User: A methionine on one helix of the bacterial periplasmic mercury ion-binding protein lies against a cluster of hydrophobic side chains in this nanobody design.

The target sequence is: MKATLRTVIFAGTLLTTTSAFAGEQTVTLEVSGMTCASCPYIVKQTLAAVDGVTDVEVSFAEKSAVVTYDDSKTEVAALTAATGDMGFPSTVKE

The starting nanobody is: QVQLVESGGGLVQAGGSLRLSCAASGSVSTMLFMGWYRQAPGKQRELVAAILSSGTPDYGDFVKGRFTISRGNAKNTVYLQMNSLSVEDTAVYYCAALFESESGRRYLYWGQGTQVTVSS

Computed backbone of the complex, before any changes:
């Protein structure tokens, strides 16, 4: 089969990949309400408790959480709901 | 399964005190944190106090030294001593606890909530 350098790498394989790739995604959330010393820890543990989340890095200085997750098990809406339910409203950071 | 049982809520006059208790029962492994949240009508749920597995306590800004979280002699029991209460403290208070199983899976539990009402 003929693969071309310019198109096959970018369009066909990364975003439309099958669930066989595990569907790993990374999202950065902007997280509000982290006003206490333990708040980043609580946010991290709350996100890590969501089924499908495989990694969480919380930055107090940047007021953000970088979340790696399996998109066949969860979605961004579940992540923001989890932090919001614990008093830390979050949105996807652009 | 873990169940959180709260007690100690009620009606109190401004300037008064209450002590809330939360006991975790059932098959628990490792406590990562236990704490108290509150939610008043029309407001967002907010952290009141948390105590980590290390014993380190932490508090929401609005507490300003009025409340104290502590662990009881029973390892999965926490107390919230609430002093100098004002009408702004009126809310449903929820116990929350995060545990880690032997497999490393984390489980978050909530109590049913206990009403605290402060009258002026």
């Amino acid at each position: 089969m003929k693969a071309t350098l310019r198109t096959v790498i970018f369009a066909g394989t990364l975003l439309t990949t099958t669930s066989a790739f595990a569907g790993e995604q990374t999202v950065t959330l902007e997280v509000s309400g982290m006003t206490c010393a333990s708040c980043p820890y609580i946010v991290k543990q709350t996100l890590a408790a969501v089924d499908g989340v495989t990694d969480v890095e919380v930055s107090f200085a940047e007021k953000s959480a970088v979340v790696t997750y399996d998109d066949s098990k969860t979605e961004v809406a579940a992540l923001t709901a989890a932090t919001g339910d614990m008093g830390f409203p979050s949105t996807v950071k652009e | 399964q873990v169940q959180l049982v709260e007690s100690g809520g009620g009606l109190v006059q401004a300037g008064g005190s209450l002590r809330l208790s939360c006991a975790a029962s059932g098959s628990v492994s490792t406590m990562l944190f236990m704490g108290w949240y509150r939610q008043a009508p029309g407001k967002q749920r907010e952290l009141v106090a948390a105590i980590l597995s290390s014993g380190t306590p932490d508090y929401g800004d609005f507490v300003k030294g009025r409340f104290t979280i502590s662990r009881g002699n029973a390892k999965n029991t926490v107390y919230l001593q609430m002093n100098s209460l004002s009408v702004e403290d009126t809310a449903v208070y929820y116990c929350a606890a995060l545990f880690e199983s032997e497999s490393g899976r984390r489980y978050l539990y909530w109590g049913q909530g206990t009403q605290v009402t402060v009258s002026s």

How do the two fit together?

Reply: Every structure and outcome here is computed, not measured. With each chain numbered sequentially, that methionine is Met86, and it meets the binder's Phe33, Tyr37, Leu108 and Trp110. CDR2 lies against the target between Cys36 and Tyr41, while CDR3 reaches the target's helical Gln45, Ala48 and Ala49.

User: What does the swap L98Y in CDR3 do?

Reply: It scores below the start. The binder's Leu98 rests against target Gln45, whereas the tyrosine mutant cannot be placed reliably. The ring may be too bulky to sit beside the helix.

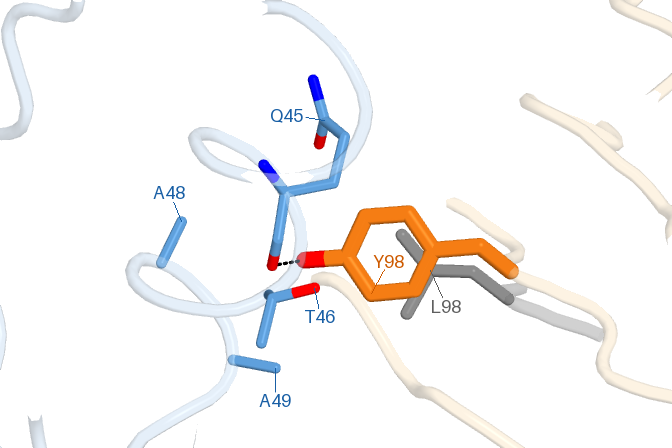
L98Y near target Gln45, Thr46 and Ala49, with the old side chain gray, the new one orange and target residues blue. Throughout, dashed lines are the polar contacts of just the one model drawn; only those that persist from model to model count as bonds in the text.

User: And D58W, in CDR2?

Reply: Predicted binding is reduced. The binder's Asp58 touches target Cys36, Ala37 and Ser38, hydrogen bonding to the backbone of the last two and to the serine side chain. Tryptophan cannot accept such bonds, and no dependable pose emerges.

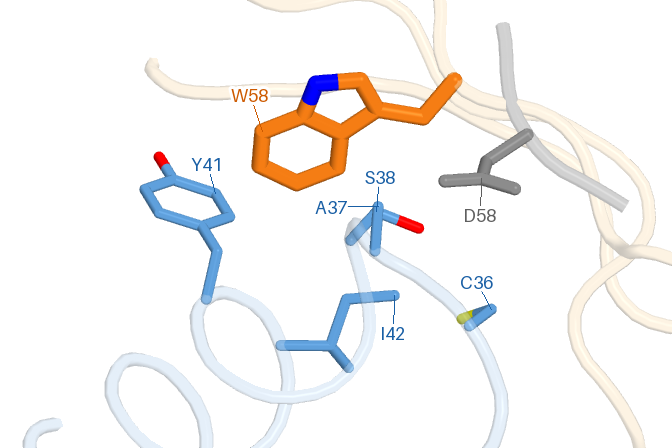
D58W beside target Cys36, Ala37 and Ser38.

User: How about a flexible side chain there, D58M?

Reply: This mutant also underperforms the start in silico, and its placement is uncertain. Flexibility apparently does not make up for losing the aspartate's hydrogen bonds.

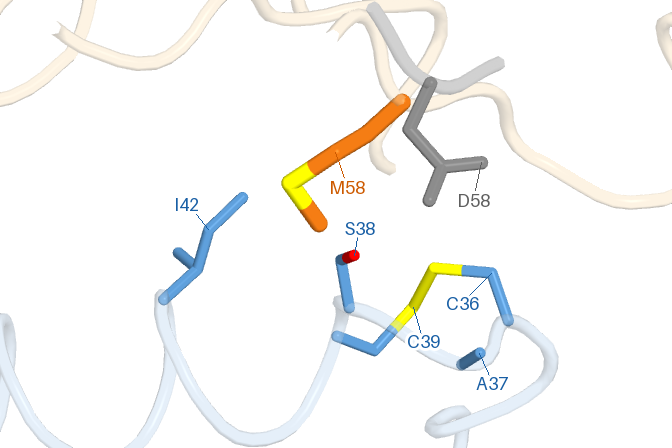
D58M with target Cys36 through Cys39.

User: What happens with R106K in CDR3?

Reply: It comes out ahead in the prediction and becomes the running best. Arginine hydrogen bonds to target Gln45 and lies against Gln45, Ala48 and Ala49, while lysine keeps only the alanine contacts. Its slimmer tip may fit more easily, but the contacts alone do not explain the gain.

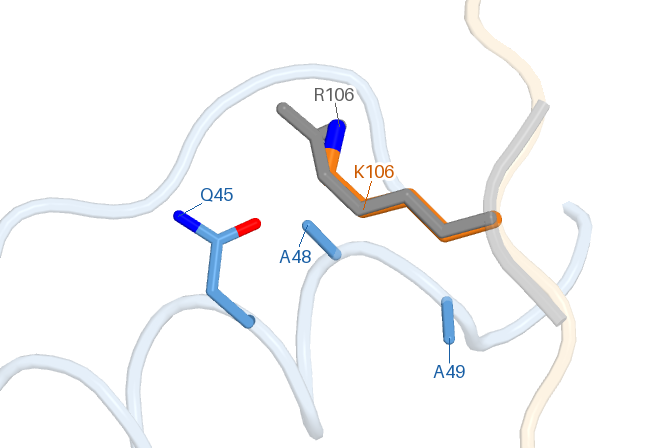
R106K facing target Gln45, Ala48 and Ala49.

User: From there, what about L52N together with K106F?

Reply: The pair scores far below the running best. The binder's Leu52 lies against target Ser38 and Tyr41, and its Lys106 against the two alanines. With a short amide at one site and a rigid ring at the other, no reliable complex is predicted. Either swap could be responsible.

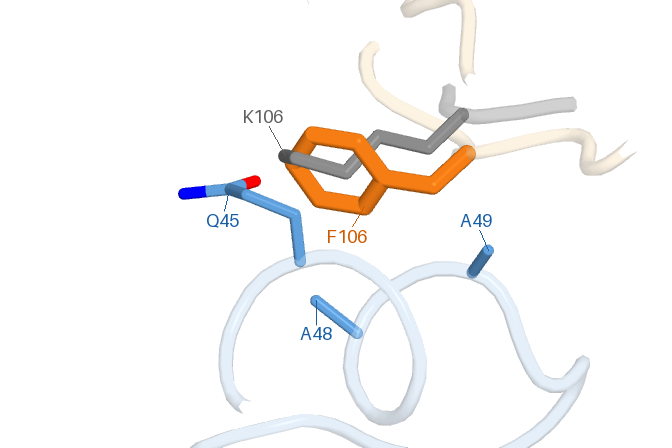
K106F, overlaid on the earlier design's pose, near target Gln45, Ala48 and Ala49.

User: And K106N alone?

Reply: It is computed to be unfavorable. Asparagine forms a hydrogen bond to target Gln45 but gives up Ala48 and Ala49. This suggests that a chain long enough to cover those small nonpolar residues matters more than that bond.

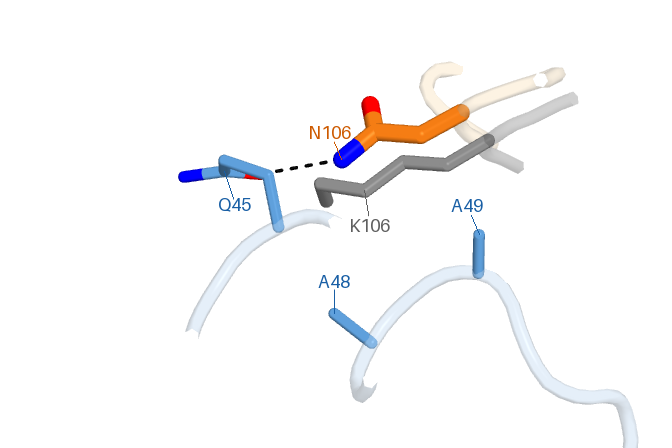
K106N alongside target Gln45, Ala48 and Ala49.

User: How does F33L in CDR1 fare?

Reply: It comes out behind in the prediction. The binder's Phe33 spans target Ile42 and Met86, but leucine reaches only Ile42. Hydrophobic character seems insufficient without the ring's breadth.

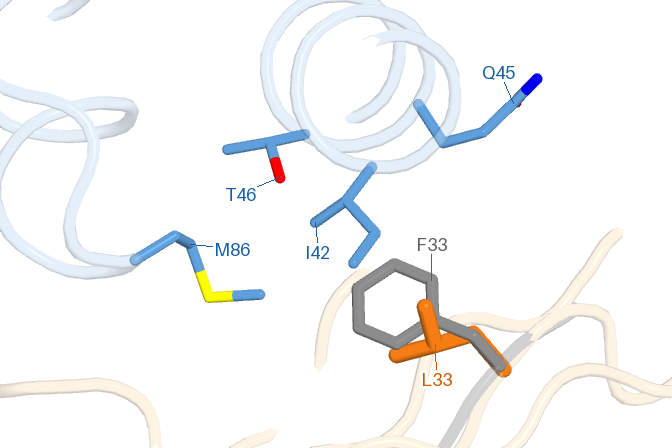
F33L among target Ile42, Gln45 and Met86.

User: What about L52H?

Reply: Predicted binding is sharply reduced. Leucine offers a nonpolar surface to target Ser38 and Tyr41, and the histidine mutant has no trustworthy pose. A flat, polar ring probably suits that spot poorly.

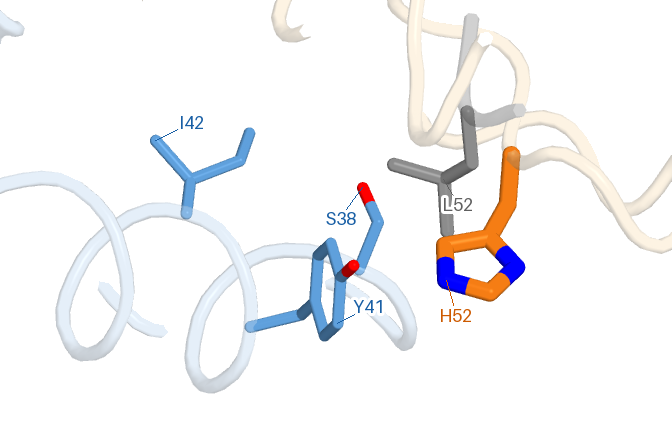
L52H next to target Ser38, Tyr41 and Ile42.

User: What does D58N do?

Reply: It scores below the running best. Asparagine makes the same contacts as aspartate does in that design, touching target Cys36 and Ser38 and hydrogen bonding to the serine's backbone and side chain. The difference may lie in charge, since a carboxylate generally suits the exposed backbone NH groups at the start of a helix.

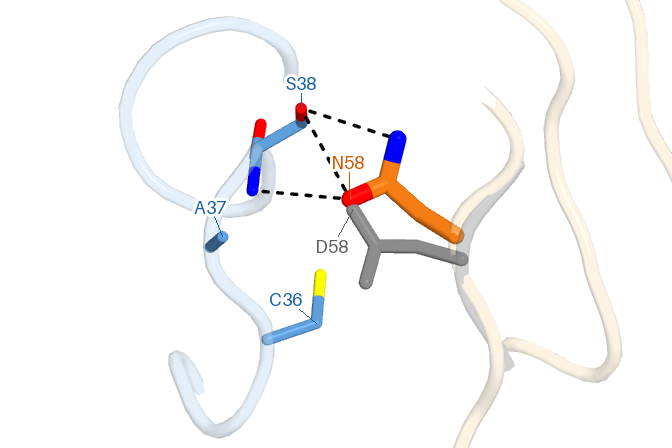
D58N by target Cys36, Ala37 and Ser38.

User: And D58Y combined with K106F?

Reply: That mutant underperforms by a wide margin in silico. Rings replace both the aspartate bonded to target Ser38 and the lysine covering the target alanines, and the binder has no clear placement. Their separate costs cannot be read from this pair.

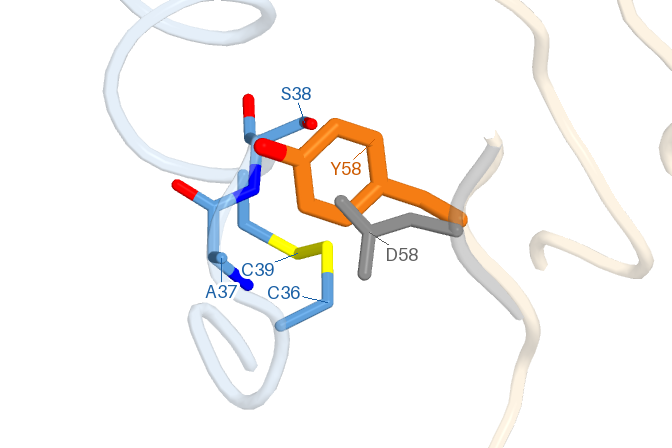
D58Y, overlaid on the earlier design's pose, with target Cys36 through Cys39.

User: What about D58F by itself?

Reply: It falls far behind in the prediction, again without a reliable pose. Phenylalanine's side chain cannot hydrogen bond to target Ser38 and may crowd the neighboring loop.

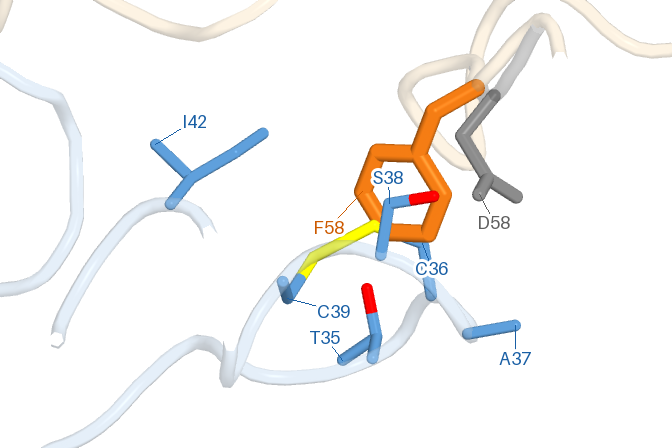
D58F, overlaid on the earlier design's pose, near target Thr35 through Cys39.

User: How does L98V compare?

Reply: Predicted binding is greatly improved, making this the running best, with Lys106 retained. Valine touches target Gln45 just as leucine does, but now the binder's Leu32 and Phe33 also reach that glutamine, and Lys106 hydrogen bonds to it. A hydrogen bond from binder Tyr37 to the target Met86 backbone is lost. The shorter side chain plausibly lets its neighbors close around Gln45, which also fits the result with bulky tyrosine.

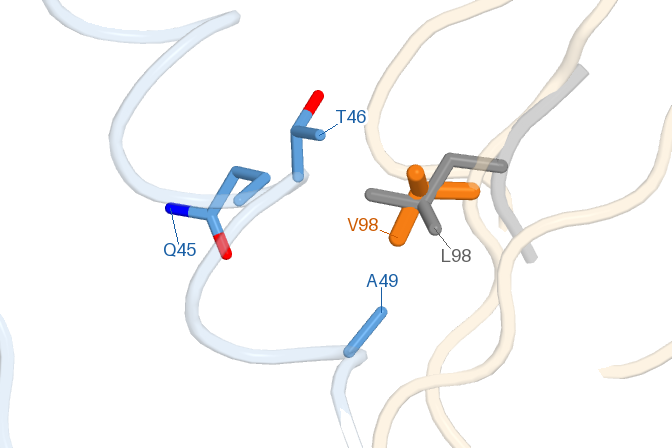
L98V opposite target Gln45, Thr46 and Ala49.

User: What comes of F33M with Y59P?

Reply: Together they are computed to be strongly unfavorable. Of the phenylalanine's target partners, Ile42, Gln45 and Met86, methionine keeps only Ile42. Proline loses the tyrosine's faint contact with target Cys36 and might distort CDR2. Binder Tyr37 regains its backbone hydrogen bond, evidently without offsetting these changes. The result echoes F33L, though both swaps may contribute.

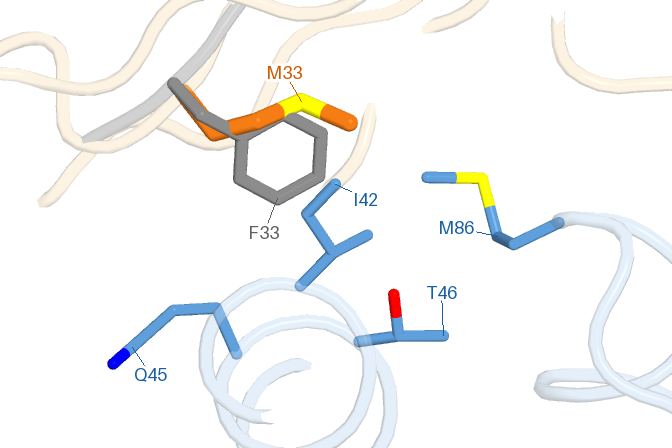
F33M amid target Ile42, Gln45 and Met86.

User: And D58R with Y107F?

Reply: This scores far below the running best. Arginine touches target Cys36 and Cys39 but lacks the aspartate's hydrogen bonds to Ser38. Binder position 107 only grazes target Ala49 with either ring, so D58R is the likelier cause, although it is not isolated.

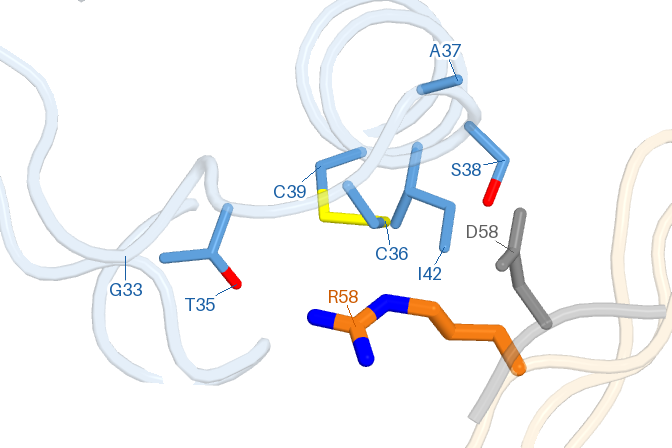
D58R close to target Cys36, Ser38 and Cys39.

User: What if Y107F is paired with L108H?

Reply: Predicted binding is reduced. Binder position 107 still skims target Ala49, and histidine touches target Met86 as leucine does. A polar ring may be a poorer partner for methionine, but the two swaps are not separated.

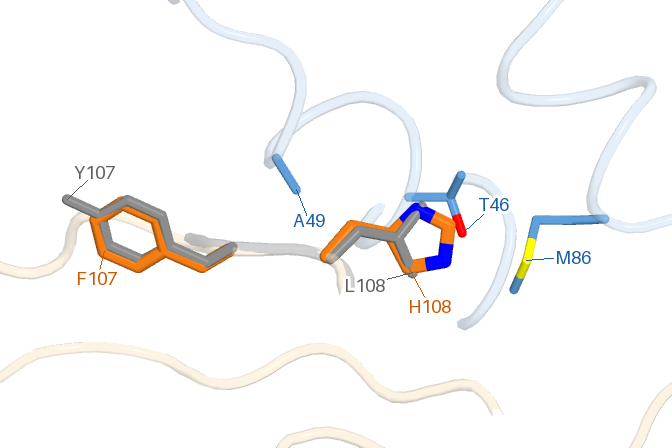
L108H and Y107F with target Thr46, Ala49 and Met86.

User: How about S53G in CDR2 plus S101D in CDR3?

Reply: This mutant outperforms the running best in silico, so both swaps carry forward. Neither position makes lasting contact with the target before or after, leaving the gain unexplained by contacts. Loop shape or overall charge could be involved.

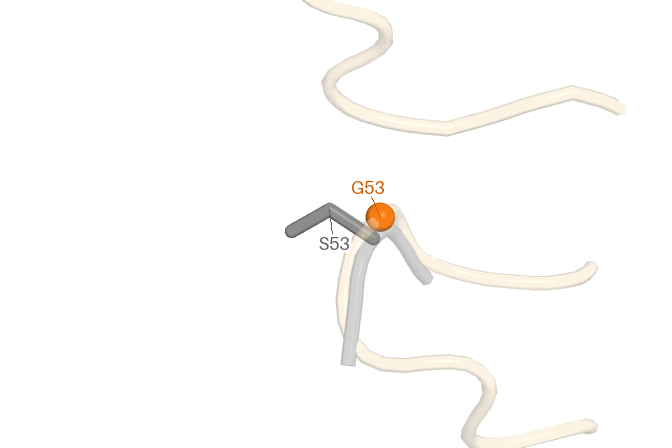
S53G, with no target residue near enough to be drawn.

User: And P57T with Y107N?

Reply: Predicted binding is essentially unchanged, and the running best stands. Binder position 57 has no stable target contact either way, and asparagine brushes target Ala49 as lightly as tyrosine does. Both positions appear peripheral.

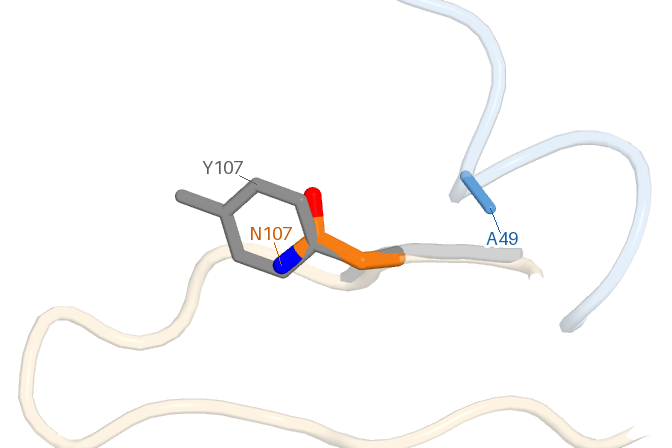
Y107N near target Ala49.

User: Which design ranks highest overall?

Reply: The one carrying S53G, L98V, S101D and R106K, which scores far above the start and has a confidently predicted interface.

Its sequence is: QVQLVESGGGLVQAGGSLRLSCAASGSVSTMLFMGWYRQAPGKQRELVAAILGSGTPDYGDFVKGRFTISRGNAKNTVYLQMNSLSVEDTAVYYCAAVFEDESGRKYLYWGQGTQVTVSS

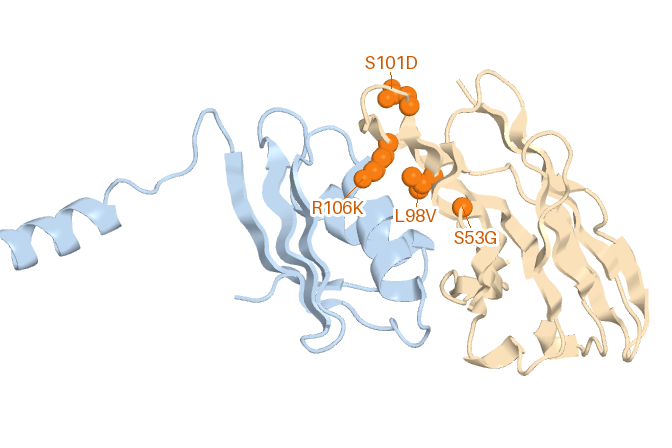
The whole final complex, with the target pale blue, the binder pale orange and side chains that differ from the start as orange spheres.

User: What does this target want from a binder?

Reply: The predictions favor a hydrophobic cradle for target Met86, built from the binder's Phe33, Tyr37, Ala96, Leu108 and Trp110. Phenylalanine is preferred at binder position 33, where it also reaches target Ile42 and Gln45. In CDR2, they favor Asp58 for hydrogen bonds to target Ser38, and nonpolar Leu52 against target Tyr41.

In CDR3, they favor a compact Val98, which seems to leave room for its neighbors around target Gln45, and a long, slender Lys106 across target Ala48 and Ala49. The binder's Arg105 forms a modelled salt bridge with target Asp51, though no swap tests it, and its Gly53 and Asp101 are supported only as a pair.

The predictions argue against replacing binder Asp58, even with asparagine, and against a polar residue at 52, a bulky one at 98, a short one at 106 or losing the ring at 33. With less certainty, they also favor keeping position 108 nonpolar.